# Fitting a minibinder to a possible DNA repair protein from Haemophilus ducreyi

A tyrosine sits at the heart of this site, between a largely nonpolar helical face and a patch of glutamates. It belongs to a conserved possible DNA repair protein from Haemophilus ducreyi, the target of a 76-residue minibinder. All structures and binding outcomes here were computed, not measured.

Target sequence: MQLSTQHQDMLNQAKALYENVLRETGIRSYASNPSFGDEKEASEYCQMQLGFEEREVFGVLFWDTQNRLIRFEKLFFGTINQASIHPREIVKKALELNSSAVILTHNHPSGQVTPSQSDKQTTAKIKQACQLIDVNVLDHIIVSATDTYSFCMHQLM

Starting binder: DEFKEELKEFLEIMKELIEKGDVEKFLEVFKKKYKEFKNKDIKKLKIFLRVIFRFLISKLAGEEISIEDIIDEYVN

Co-folded model of the target and the binder:
């Protein structure tokens, strides 16, 4: 789905304001044991960031020790699989930002948000790499323009 | 209840601005309300932002969703 320049600008400005709130207040419950409400907050932000992308984009939300958002980064573009996703780039960025936790996210341009086997395998690989440097992978959230899917809420993590 | 009416009035204004693509006025109205809630109650600010985002996403995705349904989803 392609947005007009005006609508894309509105979306960009709205997510910048929400990002500021996530920096100040964080997603507190995600740090201990995510509930439905906490997952929904993260999923809404991910959807704002990636839901309208016309190609697959893999992004990472980096959080500090107080579960406040440090940064969102779009790291990989195009077909998402173990060959195109490089955990070392996520680890590198996490160390640069002094991040203690991350939420993984990517979009499905098709609108279907059910994870593929490749999505599950890639998530496991990233989780293993991050564990070695004491970075907690809190969730993987798949988004489209109309829907979201949380690995944690579906017991995949 | 008073908060719900405030959100409803605000979303009706935002609906018109989104449909017209009036970015400048959208930002003016949005930032004014953001600052207003930020000074009052951070919990209400979060609900306000989430309601606006849900509405914006729905309109941009071409979904038909009622303002009342969105507000009921987040305020109750």
């Amino acid at each position: 789905m392609q947005l007009s320049t005006q609508h894309q600008d509105m979306l960009n400005q709205a997510k910048a304001l929400y990002e500021n709130v996530l920096r100040e207040t964080g997603i507190r419950s995600y740090a201990s044991n995510p509930s439905f409400g906490d997952e929904k907050e993260a999923s809404e932000y991910c959807q704002m960031q990636l839901g309208f992308e016309e190609r697959e984009v893999f992004g990472v939300l980096f959080w500090d020790t107080q579960n406040r958002l440090i940064r969102f980064e779009k790291l990989f573009f195009g077909t998402i699989n173990q060959a195109s996703i490089h955990p070392r780039e996520i680890v590198k960025k996490a160390l640069e930002l002094n991040s203690s936790a991350v939420i993984l996210t990517h979009n499905h341009p098709s609108g279907q948000v059910t994870p593929s086997q490749s999505d599950k395998q890639t998530t496991a690989k990233i989780k293993q790499a991050c564990q070695l440097i004491d970075v907690n992978v809190l969730d993987h959230i798949i988004v489209s323009a109309t829907d979201t899917y949380s690995f944690c809420m579906h017991q995949l993590m | 209840d008073e908060f719900k009416e405030e959100l409803k009035e605000f979303l009706e204004i935002m609906k018109e601005l989104i449909e017209k693509g009036d970015v400048e006025k959208f930002l003016e109205v949005f930032k004014k309300k953001y600052k207003e809630f930020k000074n009052k109650d951070i919990k209400k600010l979060k609900i306000f932002l989430r309601v606006i985002f849900r509405f914006l996403i729905s309109k941009l995705a071409g979904e038909e969703i009622s303002i009342e349904d969105i507000i009921d989803e987040y305020v109750n």

In the starting model, binder helix 2 followed the target helix bearing M10, L17 and V21, while helix 3 crossed target Y18 and reached toward F52. Below, edited residues are always the binder's, and the partners they touch are the target's.

## Round 1: L45F/L60S

On helix 3, L45 rested on target V21, and L60 nestled among L3, H7 and F52. Incorporating L45F/L60S was predicted to reduce affinity. No reliable pose emerged, but a small, polar serine would plausibly leave that mostly hydrophobic patch uncovered.

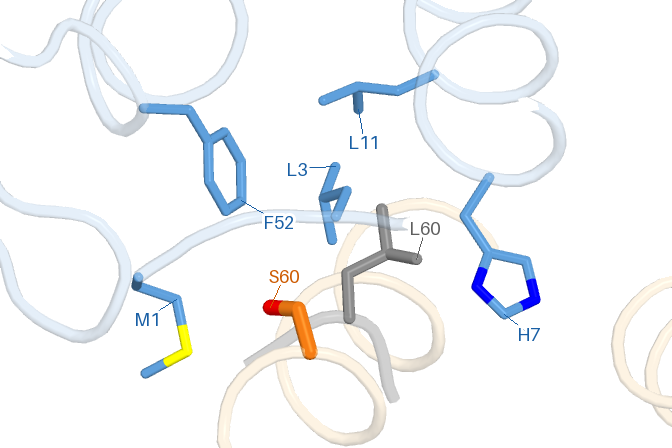
L60S, with the old side chain gray, the new one orange, and target residues including L3, H7 and F52 blue. These views use one predicted model apiece and draw its polar contacts as dashes; the text goes by what most predictions agree on, which may be fewer bonds.

## Round 2: L27R/R50V

L27 on helix 2 touched target Q13, while R50 on helix 3 lay against Y18 and formed salt bridges to E41 and E44. Against the current lead, the pair was predicted to make a poorer binder. R27 gained a salt bridge to D9. V50 still touched Y18 and E44, but losing the charge probably cost more than was gained.

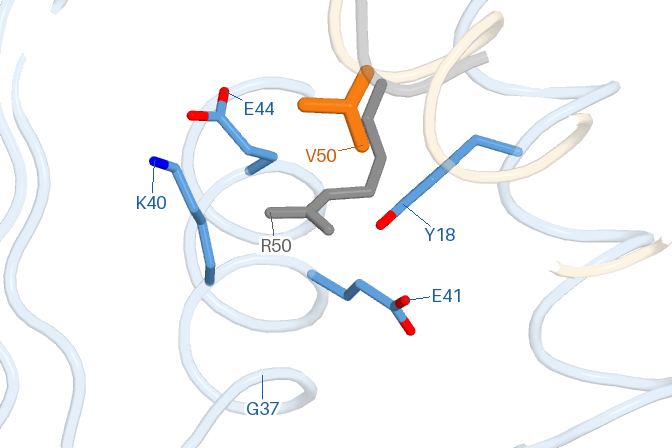
R50V beside target Y18, E41 and E44.

## Round 3: L17Q/I18D

On helix 1, binder L17 grazed target M10, and I18 made a backbone hydrogen bond to H7. The model said these edits weakened the interface. It could not place the variant confidently, though polar replacements may have loosened the binder's own packing.

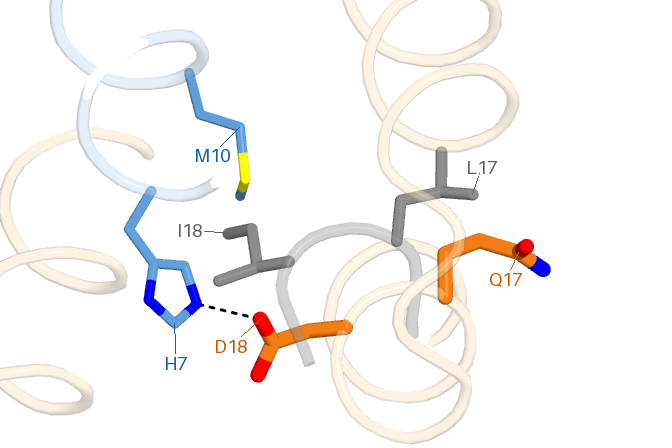
L17Q/I18D near target H7 and M10.

## Round 4: K46R/A61E

On helix 3, K46 lay across target V21, hydrogen-bonded to T25 and the G26 backbone, and paired with E41; A61 touched M1 and A145. In the prediction, these edits seemed to strongly disfavor complex formation. The pose was uncertain. Arginine may fit lysine's niche poorly, or glutamate may crowd alanine's.

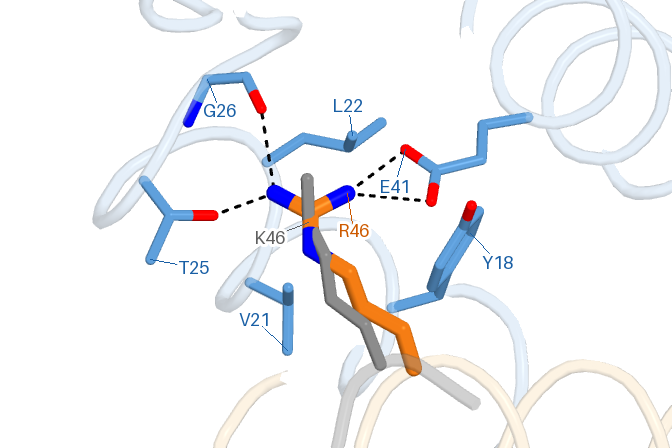
K46R among target V21, T25, G26 and E41.

## Round 5: I57V/E63N

I57 on helix 3 contacted target Q47, M48 and F52, and E63 in the following loop touched T146. With I57V/E63N introduced, predicted binding held about steady, and the current lead stayed. V57 kept only F52, and N63 skimmed T146, suggesting some slack at this edge.

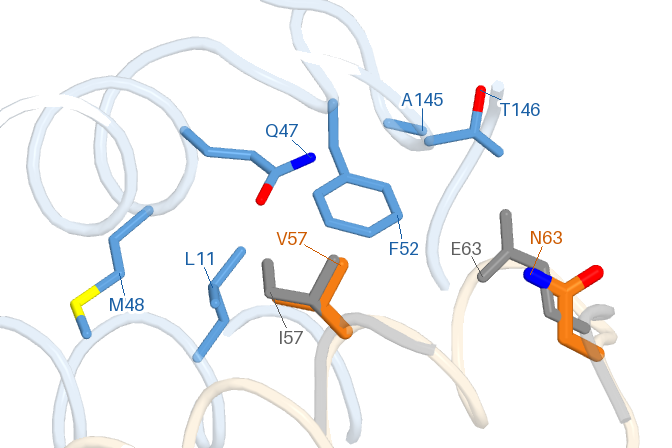
I57V/E63N with target Q47, M48, F52 and T146.

## Round 6: F26L/K38L

On helix 2, F26 leaned on target M10, and K38 formed a salt bridge with E24. The modelling suggested these edits made the binder less potent. No dependable pose resulted, but leucine offers less surface than phenylalanine and cannot pair with a carboxylate.

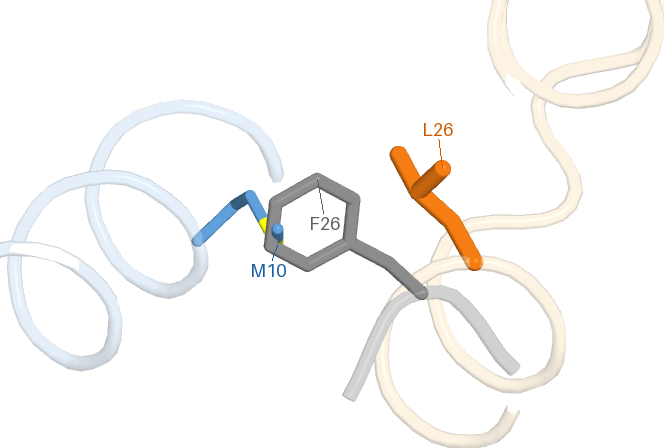
F26L beside target M10.

## Round 7: I42V/R50K

I42, early in helix 3, touched target T25, while R50 engaged Y18, E41 and E44. Incorporating these conservative edits reduced computed affinity. The binder's placement was unresolved. Charge alone may not replace arginine's broad guanidinium group, although trimming I42 could also be responsible.

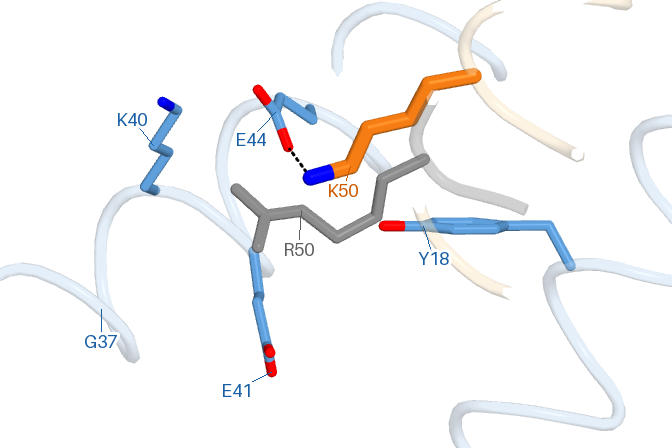
R50K near target Y18, E41 and E44.

## Round 8: L27R/F53T

L27 lay against target Q13, and F53, midway along helix 3, contacted A14, Y18 and M48. The pair was predicted to make a far better binder, and this variant became the current lead. R27 only brushed Q13, while T53 kept Y18 and M48. These sparser contacts do not explain the gain. Perhaps threonine let the helix seat more comfortably, but neither edit was tested alone.

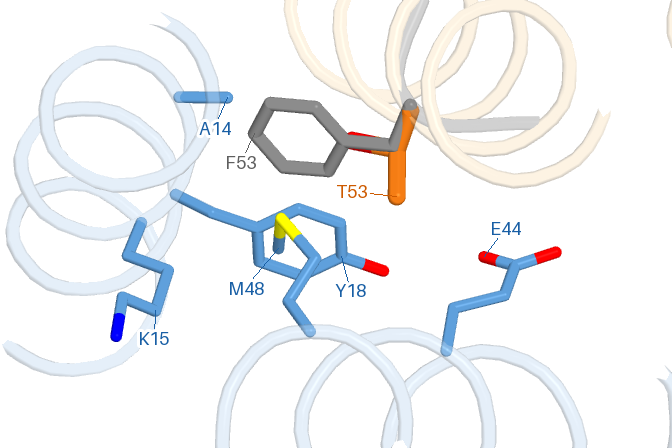
F53T with target A14, Y18 and M48.

## Round 9: K46Y/T53F

K46 held target V21, T25, G26 and E41, and the newly placed T53 touched Y18 and M48. The model said these edits greatly weakened the interface. Y46 lay against V21 and E41 without lysine's polar bonds, and the restored F53 met L11, E44 and M48. Lost bonding and added bulk are both plausible causes.

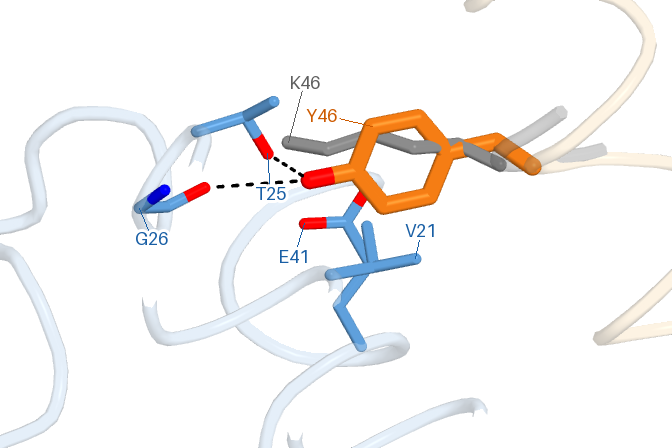
K46Y among target V21, T25, G26 and E41.

## Round 10: L17N/L45A

Binder L17 just reached target M10, and L45 covered V21. Relative to the current lead, the edits seemed to disfavor the modelled complex. N17 still grazed M10, but A45 had no lasting contact, and binder I42 came off T25. Alanine was probably too short to support this end of helix 3.

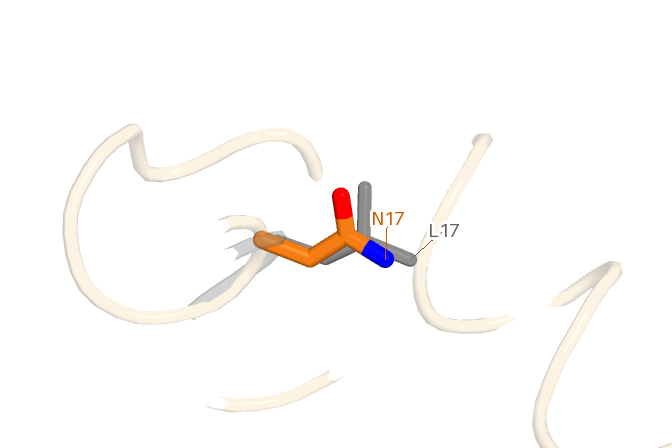
L17N, with no target residue near enough to draw.

## Round 11: V23L/K46N

V23 on helix 2 touched target Q6 and D9, while K46 bonded to T25, G26 and E41. Introducing V23L/K46N gave much looser predicted binding. There was no trustworthy pose to inspect, but short, neutral asparagine seems unlikely to reproduce lysine's network.

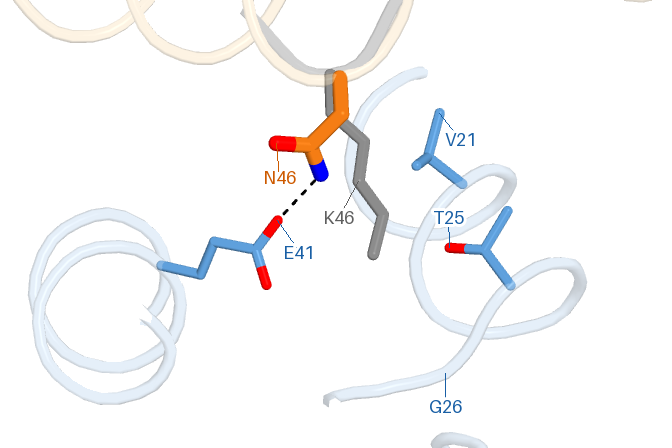
K46N with target V21, T25, G26 and E41.

## Round 12: I18K/A61Y

I18 made its backbone hydrogen bond to target H7, and A61 sat against A145. These edits were expected to render the binder far less potent. The model settled on no clear arrangement. Tyrosine may be too large for alanine's space, and lysine may disturb helix 1 packing.

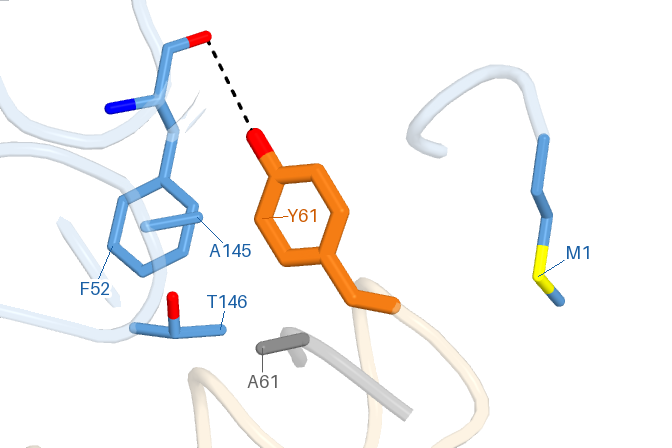
A61Y near target M1, F52, A145 and T146.

## Round 13: L60I/Y74T

L60 contacted target L3, H7, L11 and F52, while Y74 on helix 4 lay against E44 and hydrogen-bonded to it. Incorporating the pair sharply reduced predicted affinity. I60 lost only L11, whereas T74 made no persistent contact. The missing tyrosine bond is a tempting explanation, though isoleucine's different branching could also matter.

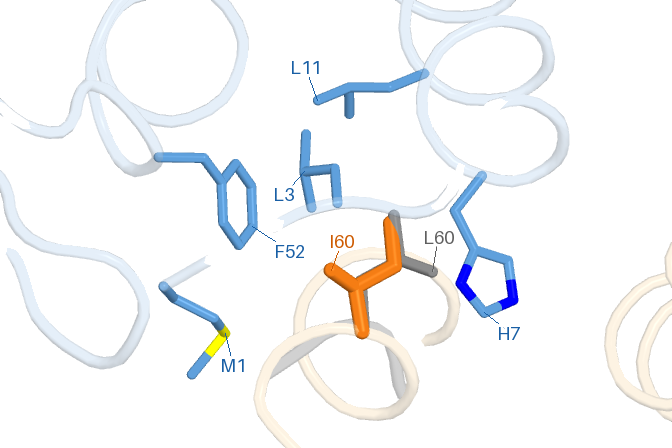
L60I among target L3, H7, L11 and F52.

## Round 14: I57D/A61L

I57 touched target Q47 and M48, and A61, a turn later, touched A145. Against the current lead, the variant was predicted to be a far poorer binder. Its contacts could not be assigned. Burying aspartate beside methionine would probably be costly, and leucine may have added crowding.

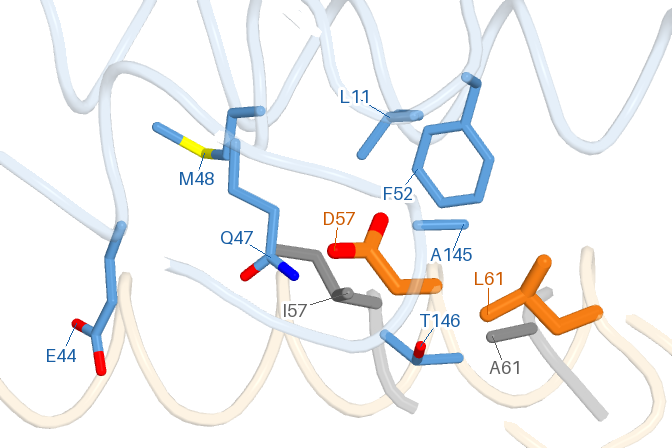
I57D/A61L with target Q47, M48, F52 and A145.

## Round 15: F26V/K38R

F26 rested on target M10, and K38 paired with E24. The model said these edits weakened the interface severely. No convincing pose was found. As in round 6, removing the aromatic ring may have hurt, but position 38 changed both times too.

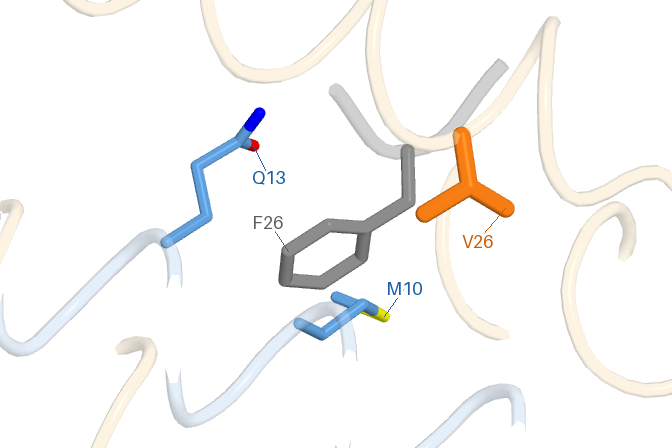
F26V beside target M10 and Q13.

## Round 16: Y34I/K38R

Y34 on helix 2 covered target L17, a turn from K38 and its bridge to E24. The edits seemed to strongly disfavor complex formation in the model. R38 kept the bridge, but I34 scarcely reached target L17, and binder L49 lost that contact as well. This points to thinner hydrophobic packing as the likelier cause.

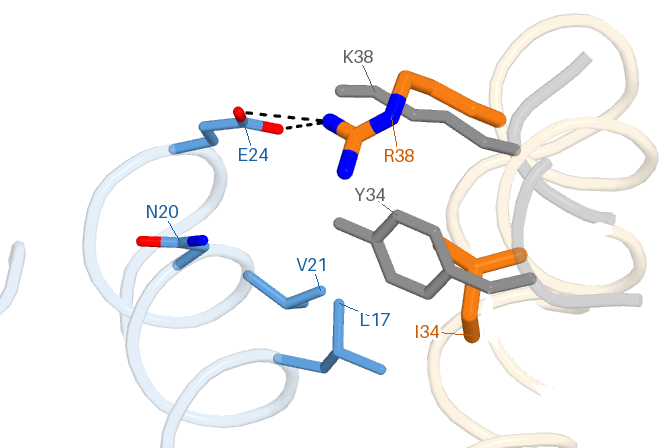
Y34I/K38R along target L17, N20, V21 and E24.

## Round 17: V23P/E63Q

V23, near the start of helix 2, touched target Q6 and D9, and E63 touched T146. Introducing V23P/E63Q gave tighter predicted binding, and both edits joined the current lead. P23 added contact with M10, and both it and binder R27 made backbone hydrogen bonds to Q13; Q63 stayed on T146. Proline often suits a helix's first turn and may have positioned this backbone, although removing the loop's charge could have contributed.

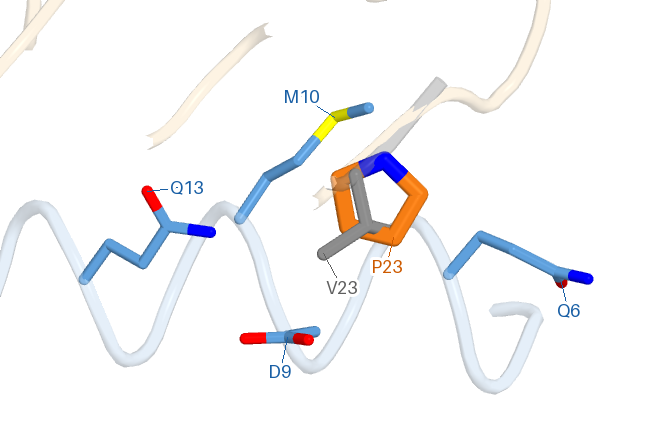
V23P with target Q6, D9, M10 and Q13.

## Round 18: L45F/R50E

L45 touched target V21, while R50 lay against Y18 and E41 and paired with E44. The calculation suggested a far less potent binder. F45 still reached V21, but E50 lost arginine's contacts and placed its negative charge near E41. Repulsion in place of a salt bridge is the likely reason.

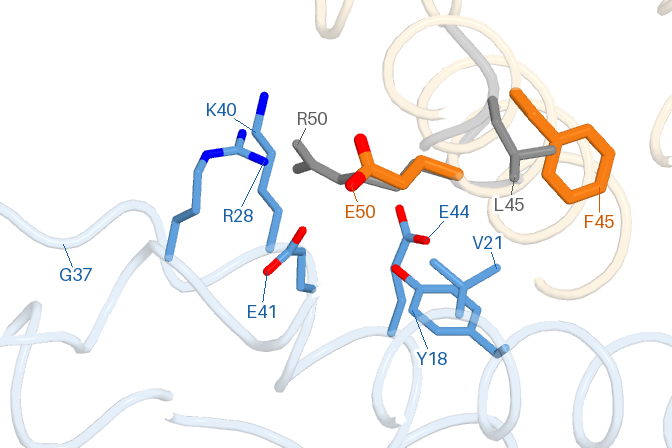
L45F/R50E near target Y18, V21, E41 and E44.

## Round 19: K46H/A61S

K46 engaged target V21, the G26 backbone and E41, and A61 touched F52 and A145. Incorporating the pair was predicted to reduce affinity. H46 hydrogen-bonded to T25 and E41, and S61 to the A145 backbone. These bonds apparently did not repay the lost salt bridge, or the separation of binder L49 and R50 from target L17 and Y18.

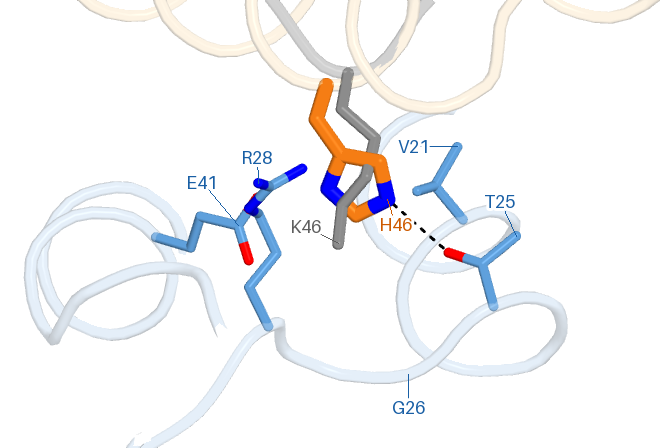
K46H among target V21, T25, G26 and E41.

## What this target wants from a binder

The best design came from round 17, carried V23P/L27R/F53T/E63Q, and was predicted to bind far better than the start.

Final binder: DEFKEELKEFLEIMKELIEKGDPEKFREVFKKKYKEFKNKDIKKLKIFLRVITRFLISKLAGQEISIEDIIDEYVN

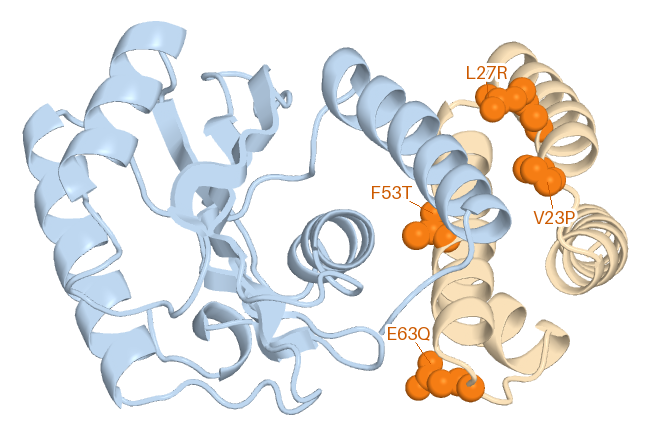
The final complex, with the target pale blue, the binder pale orange, and side chains that differ from the start as orange spheres.

The predictions favor a hydrophobic stripe along target M10, A14, L17 and V21, supplied by aromatic binder residues F26, F30 and Y34 together with L45, L49 and L56. Binder L60 extends it to target L3 and F52. At the acidic patch, they favor lysine at binder position 46 for target E41 and the G26 backbone, arginine at 50 for Y18 and E44, and tyrosine at 74 to hydrogen-bond to E44.

The predicted gains came with a small threonine at 53 alongside arginine at 27, and with proline at 23 alongside neutral glutamine at 63. Because edits always came in pairs, preferences at single positions remain inferences.

The models argue against acidic residues at binder positions 50 and 57, anything larger than alanine at 61, replacing K46 or R50 even with another base, and shrinking the aromatics at 26, 34 and 74. They also favor fit over sheer contact: the largest predicted gain came with a smaller side chain at the center of the interface.